Interviewer: Which surface of the target does the binder cover?

Designer: A patch of strands and neighbouring loops on a FeoA-like domain-containing ferrous iron transporter protein from Mycobacterium. The binder is a nanobody. Every structure and binding effect here is inferred by computation, not observed.

Interviewer: Here is the target: MADLAPGTGAQIVAFAPAISADVANRLRHLGFRPGIQVTKLRTAPLGDPSVYRLLGYDTCLRKNEAAQIEIADQHDRVLP

And the starting nanobody: QVQLVESGGGLVQAGGSLRLSCAASGRTSSIYMTAWFRQAPGKEREFVAAVLSSGITLYADSVKGRFTISRDNAKNTVFLQMNSLKPEDTAVYYCAALLRPSEYYDAKEYDYWGQGTQVTVSS

Modelled complex:
Amino acid sequence: MADLAPGTGAQIVAFAPAISADVANRLRHLGFRPGIQVTKLRTAPLGDPSVYRLLGYDTCLRKNEAAQIEIADQHDRVLP
Amino acid sequence: QVQLVESGGGLVQAGGSLRLSCAASGRTSSIYMTAWFRQAPGKEREFVAAVLSSGITLYADSVKGRFTISRDNAKNTVFLQMNSLKPEDTAVYYCAALLRPSEYYDAKEYDYWGQGTQVTVSS
């Protein structure tokens, strides 16, 4: 999900297989799950964190967190 | 209420090719994802490849560039084209179906399984 272009949407495919249980649990609590639609809205001026929209609300993730979420972009490419 | 039947396994020399088929029947419109897993003797069942109902494909790193998963136009049969086969690809190959979005690499998440087809790659 970190490689998603700003202003674009994607579908969440899975968490990375090596994701820690603590990070996975926090991301699930925020609503990040397989099948959920997400939009990357913008990235902070220093390049991190980025703002994502899902389930009708916005939240920030750092690049290392977003990289743990595999997505299929609008071109059906699976990205970290 | 989904039945999966694998076919196309057999004995092949290293560097050869095989094409596996997974025929689905029953409530096939409920399938979110169809996947191939494999199990070598003494090992756990491991993810090989998957195709989502949307057409998105997923591969284990060990098979990327060698294996291709596809669906036919009828949407009831999923294929695994296995090229450049190696002795380490020797396993029982299982077709599995997920009815709801979940972690594609986790065998415990899959709702339905076929009985498996043996693939043996000789050196």

Numbering runs sequentially along each chain. Where does the binder sit?

Designer: Its CDR3 loop lies along target Val13 to Pro17, also reaching Pro34, Gly35 and Glu70. CDR2 rests on target Val13, Ala72, Asp76 and Val78.

Interviewer: Take p.Ser54Thr in CDR2, where the serine has no steady target contact. Which way does predicted affinity shift?

Designer: Sharply downward. The candidate has no reliable binding pose. The contacts don't explain this, though threonine's branching might disturb the loop.

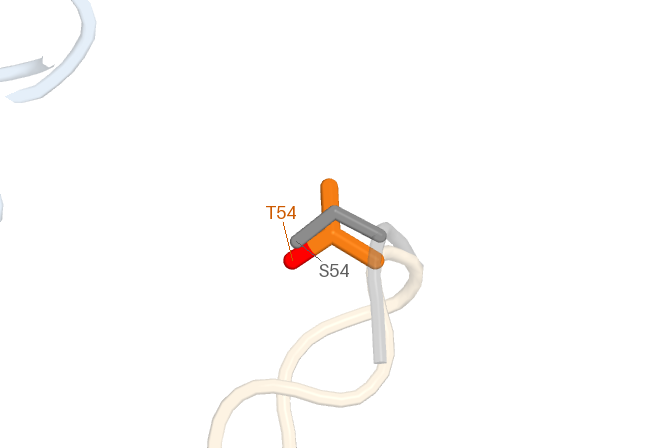
The p.Ser54Thr site, with no target residue near enough to draw; close-ups show old side chains gray, new ones orange and target residues blue. Throughout, dashed lines are the polar contacts of just the one model drawn; the text goes by what most predictions agree on, which may be fewer bonds.

Interviewer: In CDR3, Glu103 lies against target Ala14 and hydrogen-bonds to the Phe15 backbone. Does p.Glu103Asn favour binding or disfavour it?

Designer: Favours it, by prediction, so this becomes the running best. Asparagine keeps both contacts. Binder Tyr32 gains a hydrogen bond to target Gln11 and binder Tyr105 now meets Ala14, while binder Ile56 loses Asp76. A short, neutral amide may suit this stretch of backbone better than a long acid.

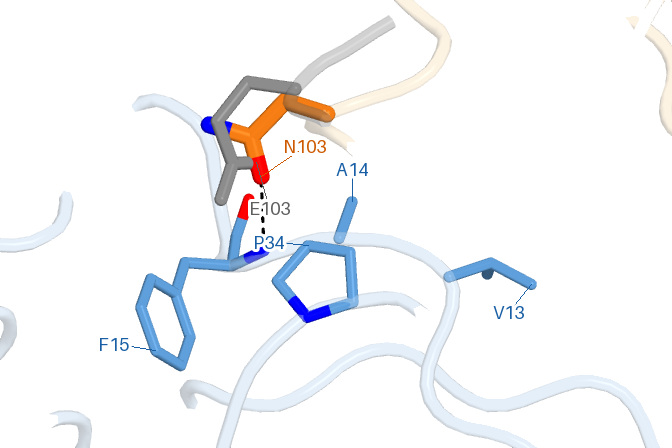
The p.Glu103Asn swap with target Val13, Ala14, Phe15 and Pro34.

Interviewer: Binder Tyr105 rests on target Ala14 and Pro17 and hydrogen-bonds to the Phe15 backbone. Is p.Tyr105Asn likely to gain or lose affinity?

Designer: Likely to lose a great deal, with no convincing pose. Asparagine can hydrogen-bond, but presumably cannot replace a broad ring against proline.

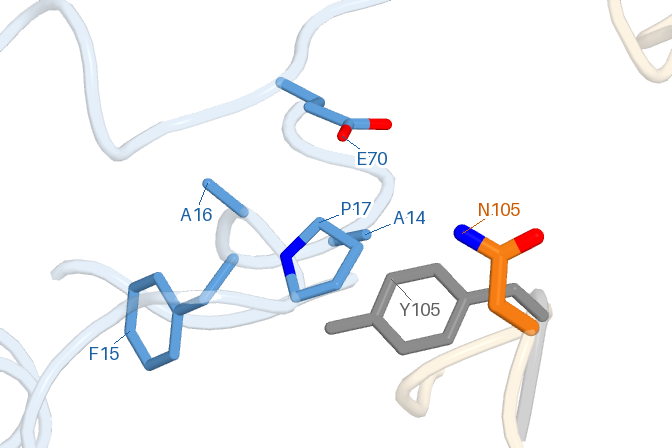
The p.Tyr105Asn variant on the earlier pose, with target Ala14 to Pro17 and Glu70.

Interviewer: Binder Pro101 sits against target Pro34 and Gly35. Does p.Pro101Met make it bind better?

Designer: No, predicted binding is far worse, and no clear pose emerges. Proline probably both stiffens CDR3 and fits compactly against that turn, which flexible methionine would not.

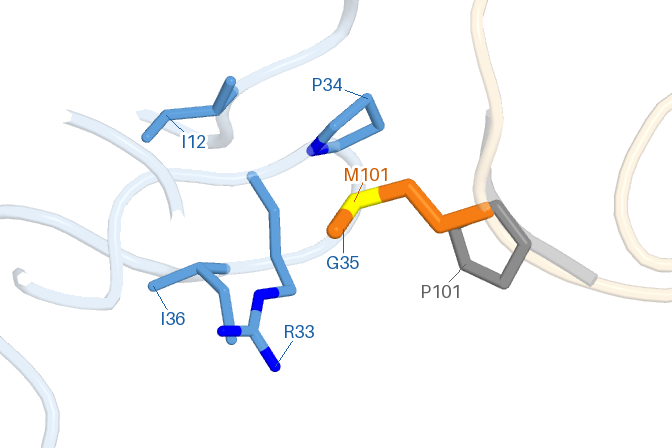
The p.Pro101Met variant on the earlier pose, with target Ile12 and Arg33 to Ile36.

Interviewer: Binder Tyr104 covers target Val13 and Ala14 and hydrogen-bonds to Glu70. How would you classify p.Tyr104Ile?

Designer: Strongly affinity-reducing in the prediction, with an uncertain placement. Isoleucine stays hydrophobic but lacks the flat ring and any hydroxyl for Glu70, and either loss could matter.

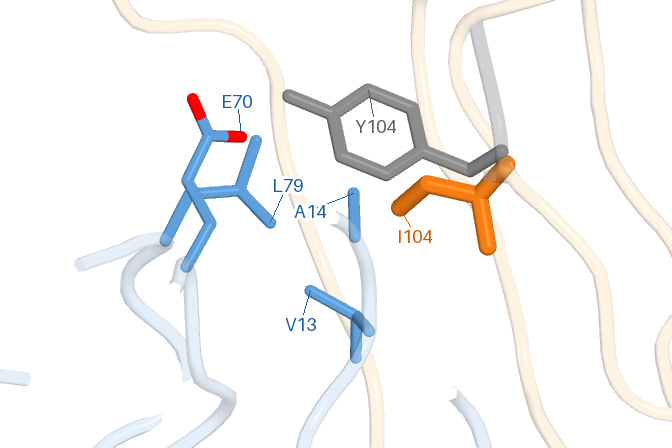
The p.Tyr104Ile swap with target Val13, Ala14, Glu70 and Leu79.

Interviewer: Binder Asn103 holds target Ala14 and the Phe15 backbone. Where does p.Asn103Asp stand against the running best?

Designer: Far behind in predicted binding, without a dependable pose. Aspartate has nearly the same shape but trades the amide's hydrogen-bond donor for a charge. Glutamate does give a pose here, so charge alone is not the explanation; the longer acid may position itself more comfortably.

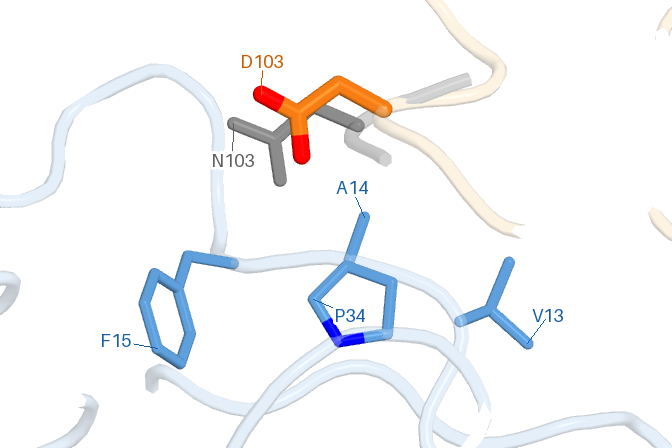
The p.Asn103Asp swap with target Val13, Ala14, Phe15 and Pro34.

Interviewer: Back to binder Tyr104, on target Val13, Ala14 and Glu70. Which way does p.Tyr104Asp move affinity?

Designer: Steeply downward, the prediction says, and the pose is unresolved. Aspartate may repel Glu70, but since isoleucine also fares badly, losing tyrosine itself is the likelier shared cause.

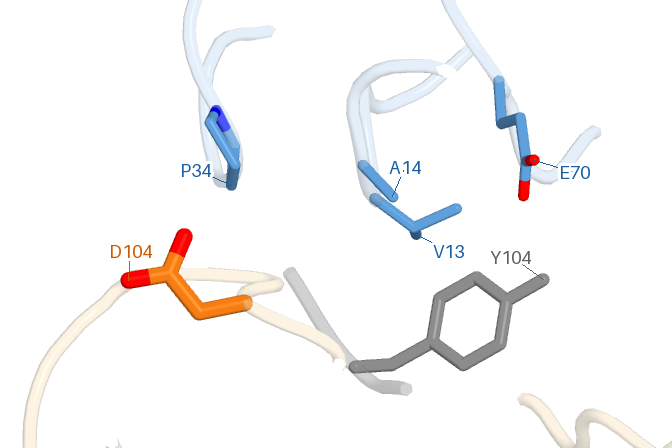
The p.Tyr104Asp variant on the earlier pose, with target Val13, Ala14, Pro34 and Glu70.

Interviewer: In CDR2, Leu58 leans on target Val13. Does p.Leu58Phe help or hurt?

Designer: It is predicted to hurt badly, leaving no trustworthy pose. Both residues are hydrophobic, so the ring's size or shape is the probable problem.

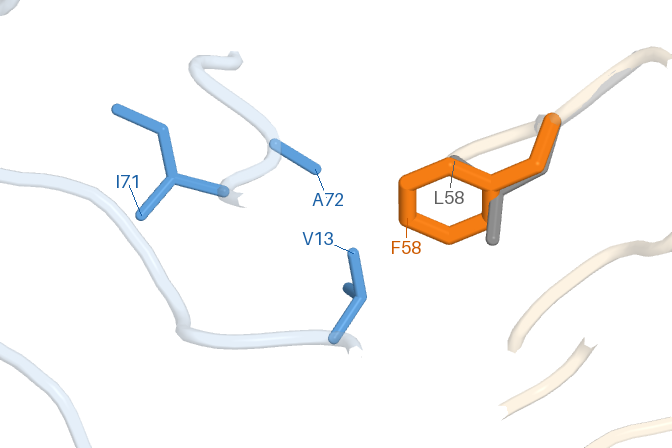
The p.Leu58Phe variant on the earlier pose, with target Val13, Ile71 and Ala72.

Interviewer: Would p.Tyr105Glu gain or lose affinity, replacing the tyrosine on target Ala14, Phe15 and Pro17?

Designer: It likely loses heavily, and the binder finds no settled position. A carboxylate seems a poor cover for alanine and proline.

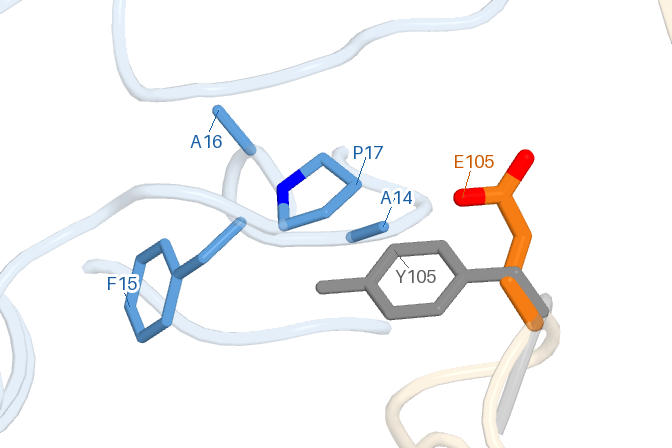
The p.Tyr105Glu variant on the earlier pose, with target Ala14 to Pro17.

Interviewer: Quick question on that same tyrosine and its contacts: does p.Tyr105Leu improve binding?

Designer: No, modelled binding is much worse, again with no firm pose. Hydrophobicity alone appears insufficient, as leucine offers neither an aromatic face nor a side-chain hydrogen bond.

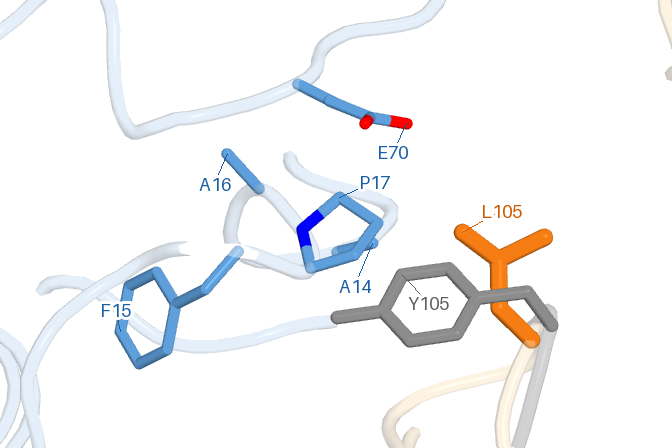
The p.Tyr105Leu variant on the earlier pose, with target Ala14 to Pro17 and Glu70.

Interviewer: Binder Ser102 only grazes target Val13 and Pro34. Is p.Ser102Gly enhancing, reducing or neutral?

Designer: Affinity-reducing, as computed. Glycine brushes the same residues, and binder Ile56 even picks up target Gln11, so the contacts don't account for the drop. Serine may help hold CDR3 in shape.

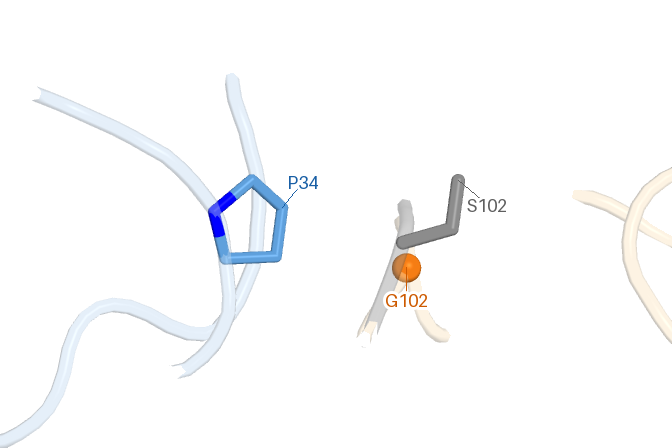
The p.Ser102Gly swap with target Pro34.

Interviewer: Where does p.Tyr105Arg stand, giving up the tyrosine that meets target Ala14, Phe15 and Pro17?

Designer: Far behind the running best in expected binding, with no credible pose. Arginine has reach and hydrogen-bond donors, but its flexible, charged chain apparently cannot stand in for the ring.

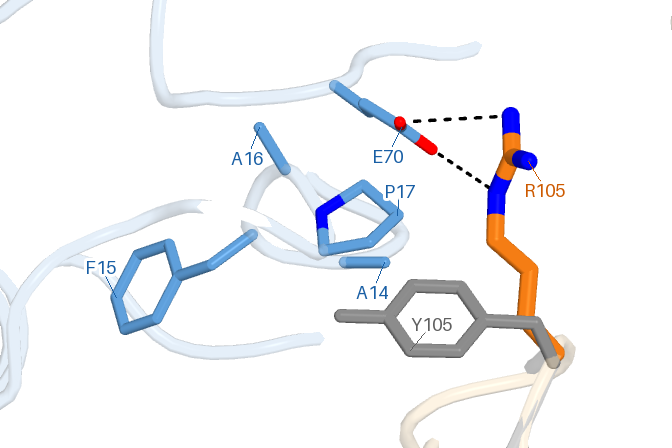
The p.Tyr105Arg swap with target Ala14 to Pro17 and Glu70.

Interviewer: In CDR1, Tyr32 hydrogen-bonds to target Gln11. Which direction does p.Tyr32Arg take affinity?

Designer: Far downward, by prediction, and the pose is in doubt. Arginine could in principle bond to glutamine, which suggests that bonding ability is not enough here.

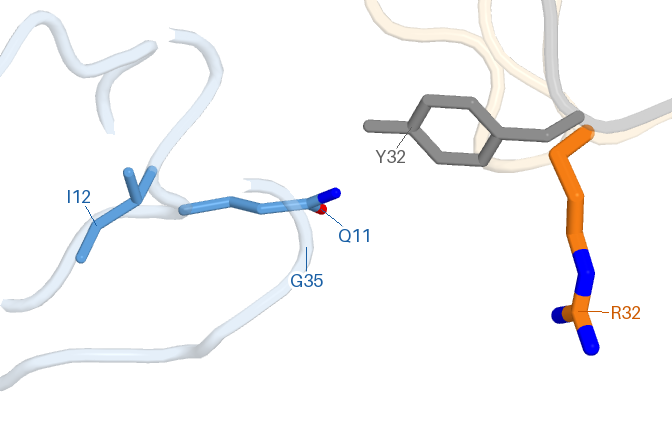
The p.Tyr32Arg swap with target Gln11, Ile12 and Gly35.

Interviewer: Does p.Ser102Ala favour binding, given the serine's glancing contact with target Val13 and Pro34?

Designer: It disfavours predicted binding, though those light contacts persist. Alanine and glycine both remove the hydroxyl, so that group may support the loop, a role the target contacts don't reveal.

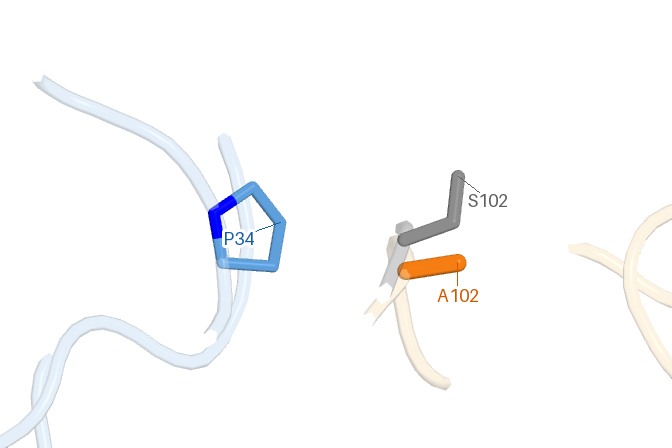
The p.Ser102Ala swap with target Pro34.

Interviewer: Is p.Tyr32Trp likely to gain or lose affinity, replacing the tyrosine bonded to target Gln11?

Designer: Likely to gain, and it joins Asn103 in the new running best. The hydrogen bond goes, but tryptophan lies against Gln11 and Gly35. Glycine leaves the backbone exposed, which plausibly suits a wide, flat ring. That would also fit arginine's result.

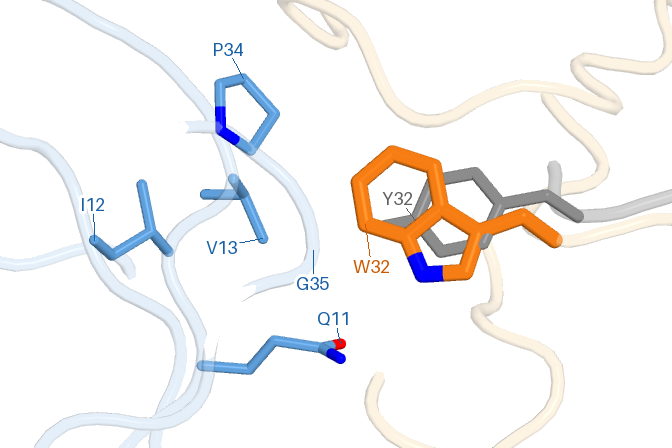
The p.Tyr32Trp swap with target Gln11, Ile12, Val13, Pro34 and Gly35.

Interviewer: In CDR2, Leu52 just skims target Gln11 and Val13. Does p.Leu52Trp make it bind better?

Designer: No, computed binding falls steeply, with no reliable pose. A light contact need not mean spare room, and tryptophan may crowd the target or neighbouring binder loops.

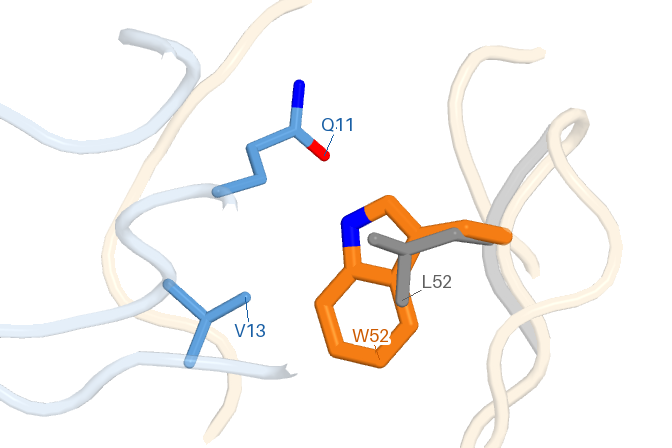
The p.Leu52Trp variant on the earlier pose, with target Gln11 and Val13.

Interviewer: Binder Tyr105 still meets target Ala14, Pro17 and the Phe15 backbone. How do you classify p.Tyr105Asp?

Designer: Strongly affinity-reducing, as modelled, and without a convincing pose. Like every replacement tried here, aspartate lacks the aromatic ring, the likely common cause.

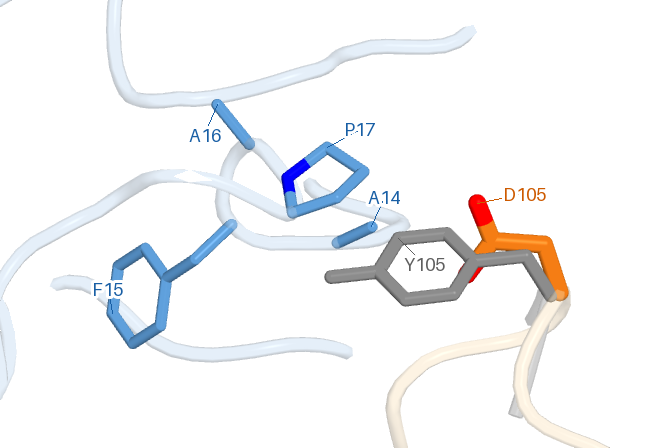
The p.Tyr105Asp variant on the earlier pose, with target Ala14 to Pro17.

Interviewer: Which design is best overall?

Designer: The one carrying p.Tyr32Trp + p.Glu103Asn. Its predicted binding is far better than the start's, though confidence in the interface is only moderate. Its sequence is: QVQLVESGGGLVQAGGSLRLSCAASGRTSSIWMTAWFRQAPGKEREFVAAVLSSGITLYADSVKGRFTISRDNAKNTVFLQMNSLKPEDTAVYYCAALLRPSNYYDAKEYDYWGQGTQVTVSS

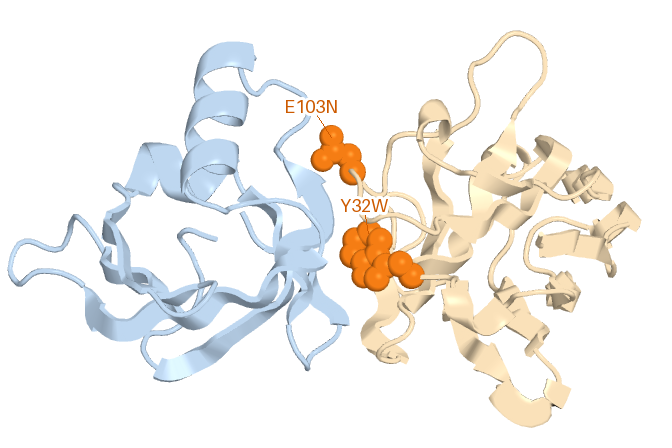
The final complex, target pale blue and binder pale orange, with the side chains changed by p.Tyr32Trp + p.Glu103Asn as orange spheres.

Interviewer: So what does this target want from a binder?

Designer: The predictions favour a CDR3 with compact Pro101 on target Pro34 and Gly35, serine at 102, and neutral Asn103 at Ala14 and the Phe15 backbone. They favour tyrosine at 104, covering target Val13 and Ala14 while hydrogen-bonding to Glu70 and, backbone to backbone, to Val13. They also want tyrosine at 105, spanning Ala14 and Pro17 and bonding to the Phe15 backbone.

Around that core, they favour a broad aromatic at binder position 32, over target Gln11 and Gly35, and leucine at 58, against Val13 and Val78. Binder Thr57 adds a backbone hydrogen bond to target Asp76.

They argue against non-aromatic replacements at binder positions 104 and 105, arginine at 32, methionine at 101, trimming Ser102, aspartate at 103, and extra bulk at 52, 54 or 58.